Biochemist: The target is an H-type lectin domain-containing protein from Terfezia boudieri: MSTGQEFSLSLKVDSGTWSTENVRDGHPVGKTEGRILFSQKFTSVPTVIVSLTSADVSKEFNFRLKVFASHVNLEGFTVHANSWADTKIHSCGVSWLAIGH

The starting antibody Fv, numbered sequentially along each chain, is: VH: QVQLQQSGPELEKPGASVKISCKASGYTFTDYDMNWVKQSHGKSLEWIGLIRPAYGDTSYNQKFRGKATLTVDKSSSTAYMDLLSLTSEDSAVYFCARDEFLTTDLAYWGSGTPVTVSS VL: DIELTQSPAIMSASPGEKVTMTCSASSSVGYVHWYQQKSGTSPKRWIYDTSKLASGVPGRFSGSGSGNSYSLTISSVEAEDDATYYCQQYSGDKYTFGSGTKVEIK

The two are predicted to dock like this:
């Protein structure tokens, strides 16, 4: 009888990039979002970090931008690049990192 | 207290154009996008497009490009939609609807403008 | 493009009954929103971000779901709930609405 069953809590890391240019169909930037699927499923809901890596911003208007993740589950999350009021963002890019089991 | 007051019912002939208005009050008009939605025969809802009042940029559902034109008058806090080359397929109720900053729902809706295109 | 199919198209219920309706997306979405529309009126925001009740919405309403399947439940219907309910999603910088579920209270 084998006693070689090991319990291991392996940490999984997944990462990638995303851009508003992947989604937009030529309309003004208000709310841009996308669904990102992990390369493999996690066994518990991971922690996701989204970081701004680029922004092409109009010099003629105020700067307001929030990049964030929402609706994180075992298979993926929703990435957001939101601006409001008079802000004009021509494009922005992010890097993301998911850590969990 | 957010209110979106739309212009009244329209009866038009095929080939005509119509301009529908949506007057906003109770908030800063230039802070939010204004959306337009078509409802055919009290059933399906179709998003037409949006306009950002601060600088007038628009985005359209491809189905409505060339049919609908969105504009604003910032001084009167009023959004407009022009419908061109009307056909019976354009007979519907048209709503304006304001968005929110960080969510993708349409939080406030106008009263609706019925448009009837008679043959 | 994502399609939202609501089921059933029409349902009847008596006061006090539990009602559940569904919104199925043609591909996975992260959340949906719900609107209530009474005959002759404009839609009202009812449930947003899948499960959050809009201001003034009675506690008997709830929303749930994930992926491509979402539900709106009324735990004990009342006469004032007679309306059509629409789901909505946002992706590709576009708004898409479901076909609607008409709830008739007897």
């Amino acid at each position: 009888m084998s006693t070689g069953q090991e319990f291991s809590l392996s940490l999984k890391v997944d990462s990638g990039t995303w851009s508003t240019e992947n989604v937009r169909d030529g309309h003004p930037v208000g709310k841009t979002e996308g669904r990102i699927l992990f390369s493999q499923k996690f066994t518990s809901v991971p922690t996701v970090i989204v970081s701004l890596t680029s922004a092409d911003v109009s010099k003629e208007f105020n700067f307001r931008l929030k990049v964030f993740a929402s609706h994180v589950n075992l298979e993926g999350f929703t990435v957001h690049a939101n601006s409001w009021a008079d802000t004009k963002i021509h494009s922005c890019g992010v890097s993301w990192l998911a850590i969990g089991h | 207290q957010v209110q979106l007051q739309q212009s009244g019912p329209e009866l038009e002939k095929p080939g005509a154009s119509v301009k529908i208005s949506c007057k906003a009050s109770g908030y800063t008009f230039t802070d939010y996008d204004m959306n337009w939605v078509k409802q055919s025969h009290g059933k399906s809802l179709e998003w037409i497009g949006l306009i950002r009042p601060a600088y007038g940029d628009t985005s359209y559902n491809q189905k409505f490009r060339g049919k609908a034109t969105l504009t604003v008058d910032k001084s009167s806090s009023t959004a407009y939609m022009d419908l061109l080359s009307l056909t019976s397929e354009d007979s519907a109720v048209y709503f304006c609807a304001r968005d929110e900053f960080l969510t993708t729902d349409l939080a406030y809706w106008g009263s609706g403008t019925p448009v009837t295109v008679s043959s | 493009d994502i399609e939202l199919t609501q089921s059933p198209a029409i349902m009847s219920a008596s006061p006090g009954e539990k009602v559940t309706m569904t919104c199925s997306a043609s591909s996975s979405v992260g959340y949906v929103h719900w609107y209530q529309q009474k005959s002759g009126t404009s839609p009202k925001r009812w449930i947003y971000d899948t499960s959050k009740l809009a201001s003034g919405v009675p506690g008997r309403f709830s929303g749930s779901g994930s992926g491509n399947s979402y539900s709106l439940t009324i735990s004990s219907v009342e006469a004032e709930d007679d309306a059509t309910y629409y789901c909505q999603q946002y992706s590709g910088d576009k708004y898409t609405f479901g076909s609607g579920t008409k709830v008739e209270i007897k």

Structural biologist: All structures and binding effects here are computed predictions, not measurements.

Biochemist: How does the mutant with heavy-chain A54L and T104L fare?

Structural biologist: It ranks far lower, with no reliable pose. A54 in CDR-H2 rests against target D86, while T104 in CDR-H3 grazes target K31 and E33. Greasy leucines may suit these charged neighbours poorly, but neither mutation is isolated.

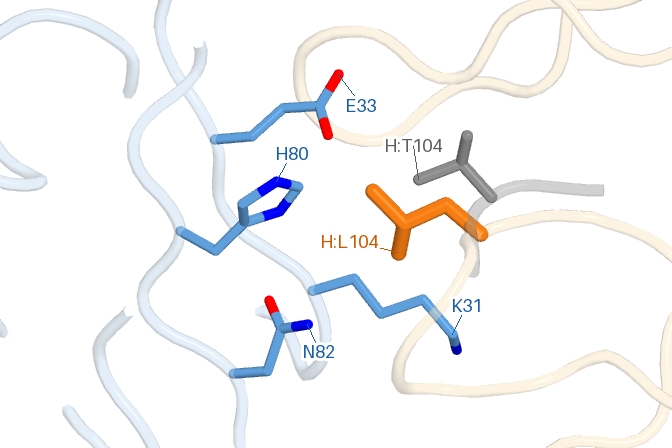
Heavy-chain T104L near target K31 and E33, with the old side chain gray, the new one orange and target residues blue. In every panel, a dashed line is a polar contact in that particular model; the text goes by what most predictions agree on, which may be fewer bonds.

Biochemist: What about heavy-chain L50F and L102I?

Structural biologist: The rank is about the same. F50 in CDR-H2 adds packing on target V29, but I102 in CDR-H3 gives up leucine's contact with target K66. Gains and losses may cancel, and the template stays.

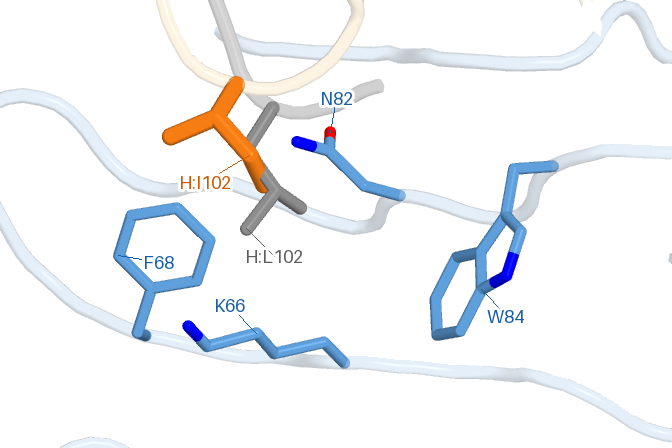
Heavy-chain L102I with target K66, F68, N82 and W84.

Biochemist: And heavy-chain D31N, D57H and L102E?

Structural biologist: This mutant ranks about level with the template, which stays. E102 forms a salt bridge with target K66, while H57 in CDR-H2 trades one with target K88 for a hydrogen bond to target P28's backbone. N31 in CDR-H1 loses a backbone bond to target A85.

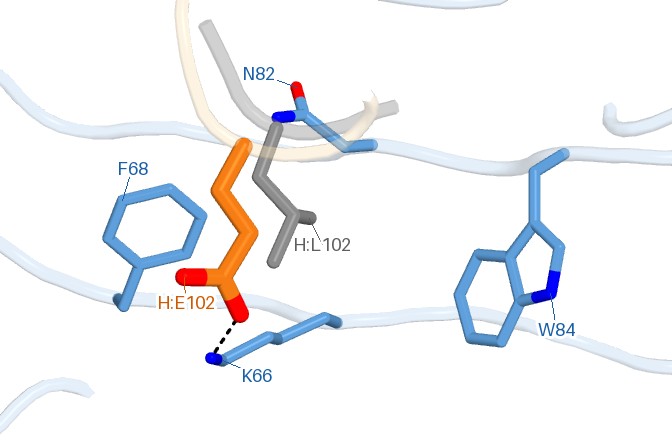
Heavy-chain L102E beside target K66 and W84.

Biochemist: What does heavy-chain D33M do alone?

Structural biologist: It ranks far worse, and no convincing complex emerges. D33 in CDR-H1 only brushes target G30, so lost contacts explain little. Perhaps the longer methionine lacks room.

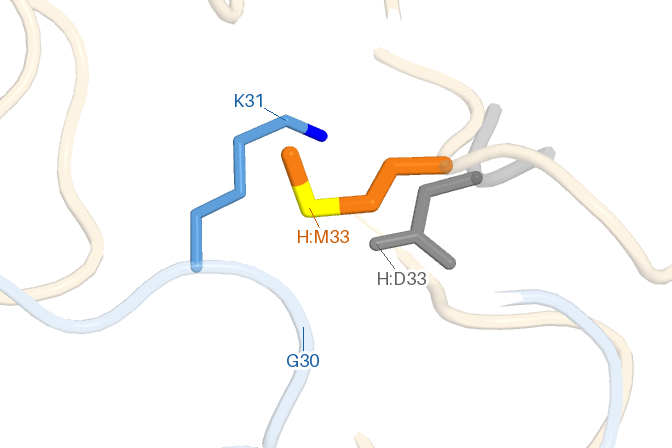
Heavy-chain D33M, laid onto the template's pose, near target G30 and K31.

Biochemist: Suppose we pair heavy-chain A54Y with light-chain G30Y?

Structural biologist: The pair ranks lower. Y54 still meets target D86, and Y30 in CDR-L1 now lies against target E33, G34 and R35. But the pose shifts, and heavy-chain R52 and Y55 lose their hydrogen bonds to the target backbone. The added bulk may displace CDR-H2.

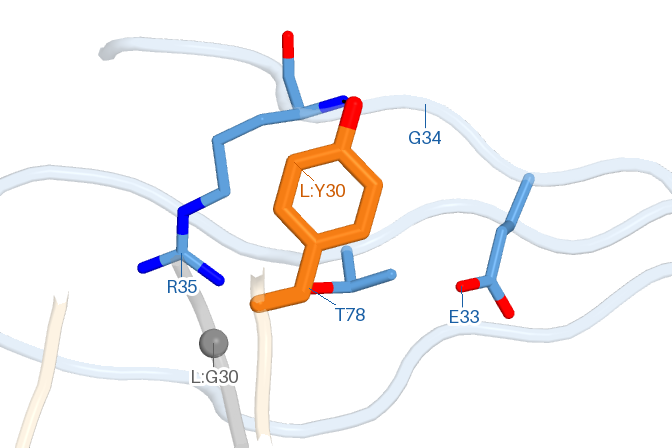
Light-chain G30Y with target E33, G34, R35 and T78.

Biochemist: How about light-chain Y31P and D49M?

Structural biologist: They rank far lower, leaving the pose uncertain. Y31 hydrogen-bonds to target E33 and packs against it and target H71, whereas D49 in CDR-L2 only skims H71. Proline removes both ring and hydroxyl, a plausible cause, though methionine may contribute.

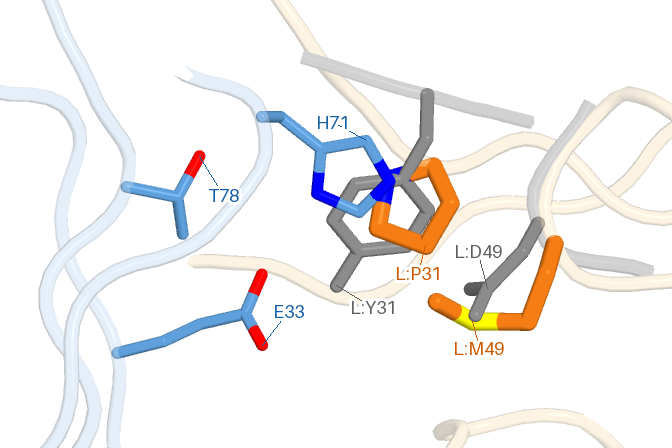
Light-chain Y31P and D49M, laid onto the template's pose, near target E33 and H71.

Biochemist: What happens with heavy-chain D33L, L102D and T103W?

Structural biologist: The mutant ranks far worse and has no dependable pose. In the template, L102 contacts target K66, and T103 grazes target K31. Leucine at heavy-chain 33 may repeat methionine's problem, but three mutations leave the cause open.

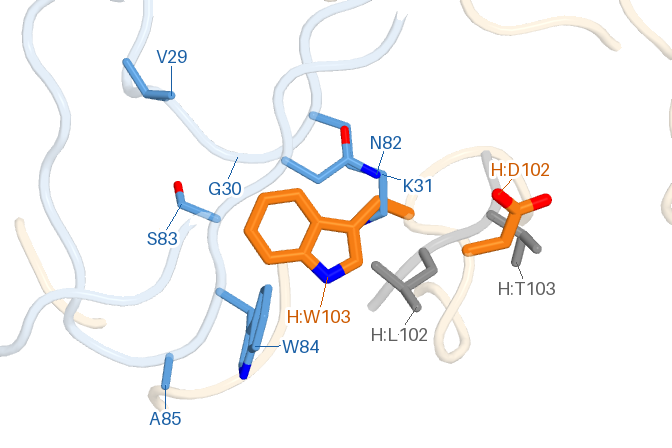
Heavy-chain T103W and L102D, laid onto the template's pose, near target K31, N82 and W84.

Biochemist: And heavy-chain Y55W with light-chain D49Y and D93Q?

Structural biologist: That combination ranks worse. W55 keeps tyrosine's contacts with target F61 and D86 to K88, and adds target P28. Y49 settles on target H71, and Q93 in CDR-L3 reaches target V29. However, heavy-chain D57 and R65 lose their salt bridges to target K88 and D25, which may outweigh the extra packing.

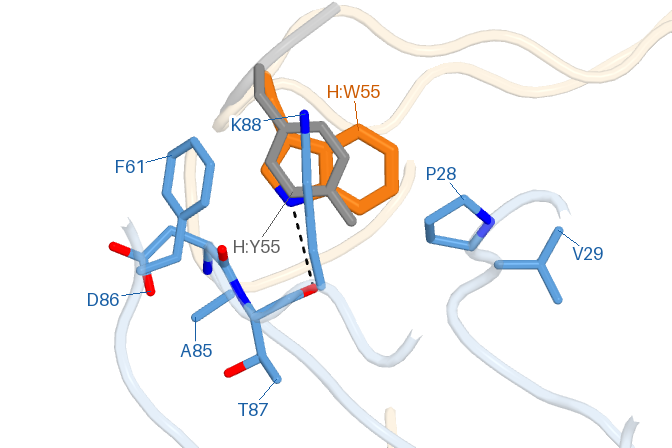
Heavy-chain Y55W among target P28, F61, D86, T87 and K88.

Biochemist: What does heavy-chain R52Q do?

Structural biologist: It ranks higher and becomes the template. Arginine in CDR-H2 hydrogen-bonds to the backbone of target S83 and T87; glutamine bonds to that of A85 instead. Heavy-chain D31 and F101 gain packing on target A85, and heavy-chain L102 on target W84. The shorter, neutral side chain may let this target loop nestle closer.

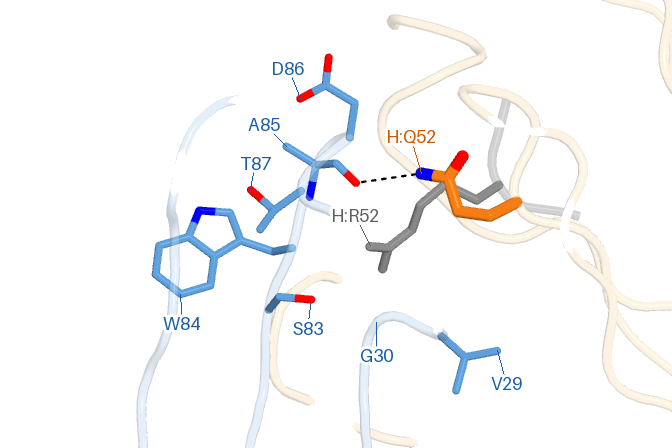
Heavy-chain R52Q beside target S83, A85 and T87.

Biochemist: What about heavy-chain D31N with L102Q?

Structural biologist: The pair ranks better and is carried forward. N31 loses the backbone bond to target A85 but still packs there, and removes a negative charge near target D86. Q102 touches target N82 and W84 more lightly than leucine. Relieved repulsion could explain the gain, though D31N also appeared in a mutant that ranked level, so the credit is uncertain.

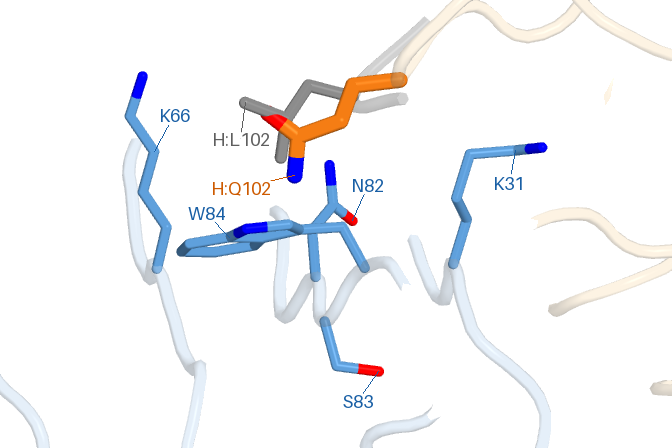
Heavy-chain L102Q near target K31, N82, S83 and W84.

Biochemist: How do heavy-chain Y55T and T104L fare with light-chain Y90T?

Structural biologist: They rank far lower, without a trustworthy pose. Y55 packs on target F61, T87 and K88, and Y90 in CDR-L3 on target K31 and E33; each also hydrogen-bonds to the target backbone. Threonine probably cannot reach as far. T104L again accompanies a steep drop, but never appears alone.

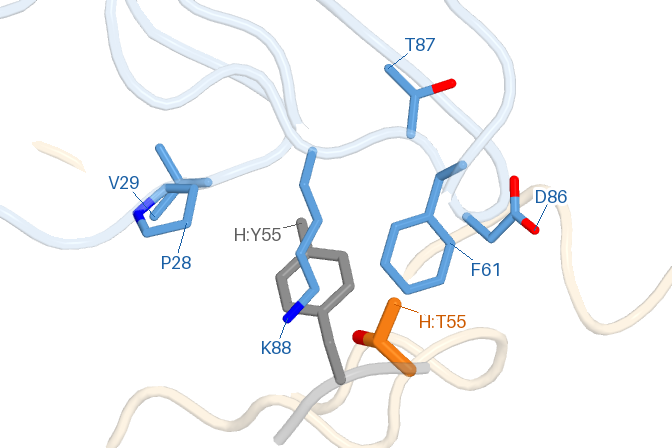
Heavy-chain Y55T with target F61, T87 and K88.

Biochemist: And heavy-chain D33T, L50I and F101G?

Structural biologist: This mutant ranks higher, making it the new template. T33 packs against target V29, which aspartate only grazed, and I50 keeps leucine's contact with that valine. G101 gives up packing on target W84, while heavy-chain T104 and light-chain Y95 engage target K31. Compact branched side chains may suit the valine, and removing the ring may free space; their contributions are not separable.

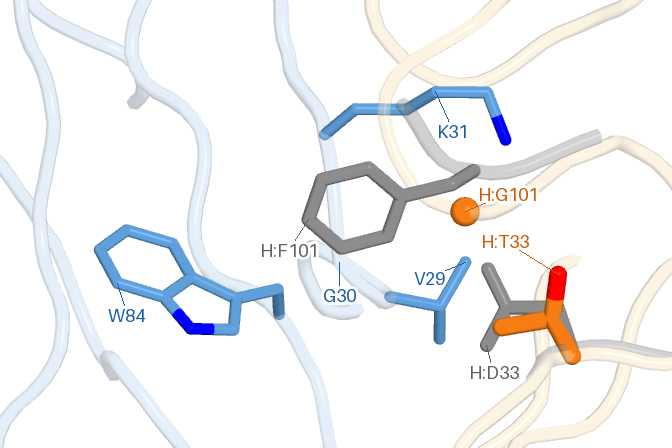
Heavy-chain D33T and F101G with target V29, G30, K31 and W84.

Biochemist: What comes of light-chain Y31R and D93H?

Structural biologist: The mutant ranks far worse, with no credible placement. D93 has only glancing contacts, around target D25 to H27 and K31. Arginine could in principle pair with target E33, but may not replace tyrosine's ring against target H71. Both mutants lacking this tyrosine drop steeply, though each carries another mutation.

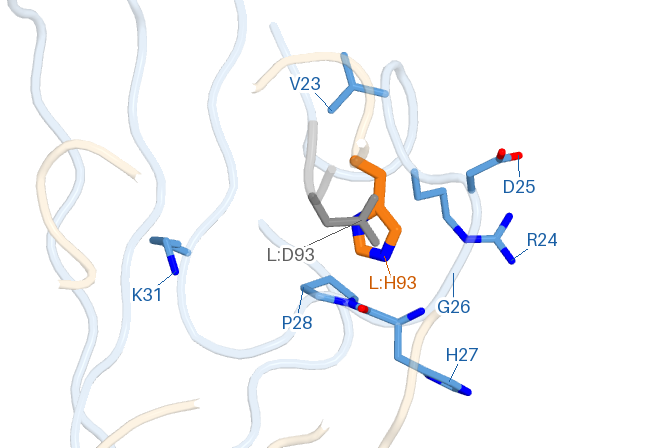
Light-chain D93H, laid onto the template's pose, near target D25, H27 and K31.

Biochemist: How about heavy-chain T30Y, S59Y and T103Y?

Structural biologist: Together they rank far lower. Y30 still only skims target A85 and D86. Y59 gains packing on target D25 and H27, and Y103 on target H71 and H80. Meanwhile heavy-chain T33 and I50 lose target V29, and heavy-chain Q102 loses target W84. The rings may prop the surfaces apart.

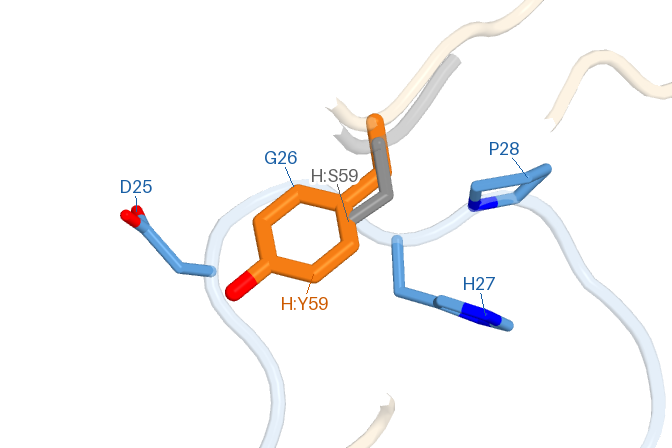
Heavy-chain S59Y beside target D25, G26, H27 and P28.

Biochemist: And heavy-chain T33Y with D57Y?

Structural biologist: It ranks far worse. Y33 keeps target V29 and adds a hydrogen bond to target G30's backbone. Y57 reaches that valine too, but forfeits the salt bridge to target K88. Light-chain G92 and K94 lose contact with target E33 and D25. Crowding may matter, since an earlier mutant lost that salt bridge and held its rank.

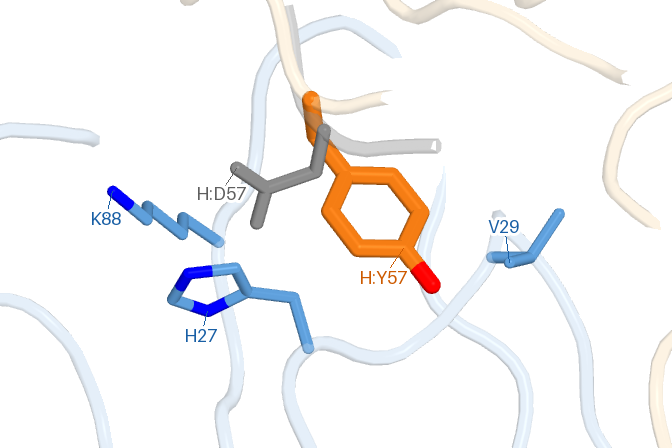
Heavy-chain D57Y with target H27, V29 and K88.

Biochemist: Which design is best overall?

Structural biologist: The one with heavy-chain D31N, D33T, L50I, R52Q, F101G and L102Q, and the original light chain. It ranks far higher than the start, with a confidently predicted interface: VH: QVQLQQSGPELEKPGASVKISCKASGYTFTNYTMNWVKQSHGKSLEWIGIIQPAYGDTSYNQKFRGKATLTVDKSSSTAYMDLLSLTSEDSAVYFCARDEGQTTDLAYWGSGTPVTVSS VL: DIELTQSPAIMSASPGEKVTMTCSASSSVGYVHWYQQKSGTSPKRWIYDTSKLASGVPGRFSGSGSGNSYSLTISSVEAEDDATYYCQQYSGDKYTFGSGTKVEIK

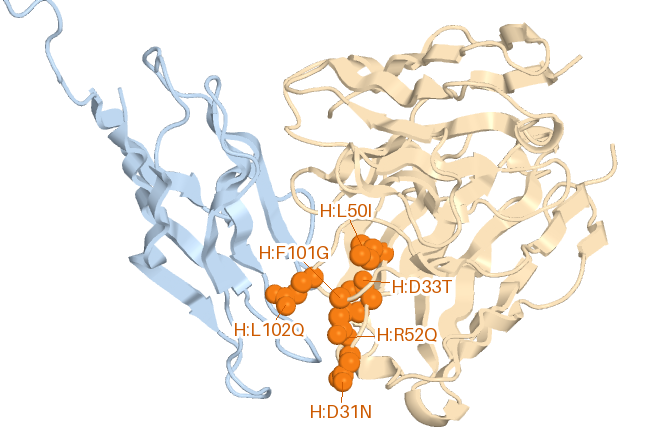
The final complex, with the target pale blue, the binder pale orange and side chains differing from the start as orange spheres.

Biochemist: So what does this target want from a binder?

Structural biologist: The predictions favor compact side chains, heavy-chain T33 and I50, against target V29. Along the target's W84 to D86 loop, they favor neutral amides at heavy-chain 31, 52 and 102, with small residues at 54 and 101. Only Q52's benefit is shown in isolation.

They also favor keeping tyrosines that both pack and hydrogen-bond: heavy-chain Y55 by target F61 and T87, light-chain Y31 by target E33 and H71, and light-chain Y90 by target K31. Heavy-chain D57 and D99 supply the charges for target K88 and K31.

They disfavor larger side chains at heavy-chain 33 and, less certainly, leucine at heavy-chain 104. Extra aromatic rings repeatedly add local contacts while others disappear, and none of those mutants ranks higher.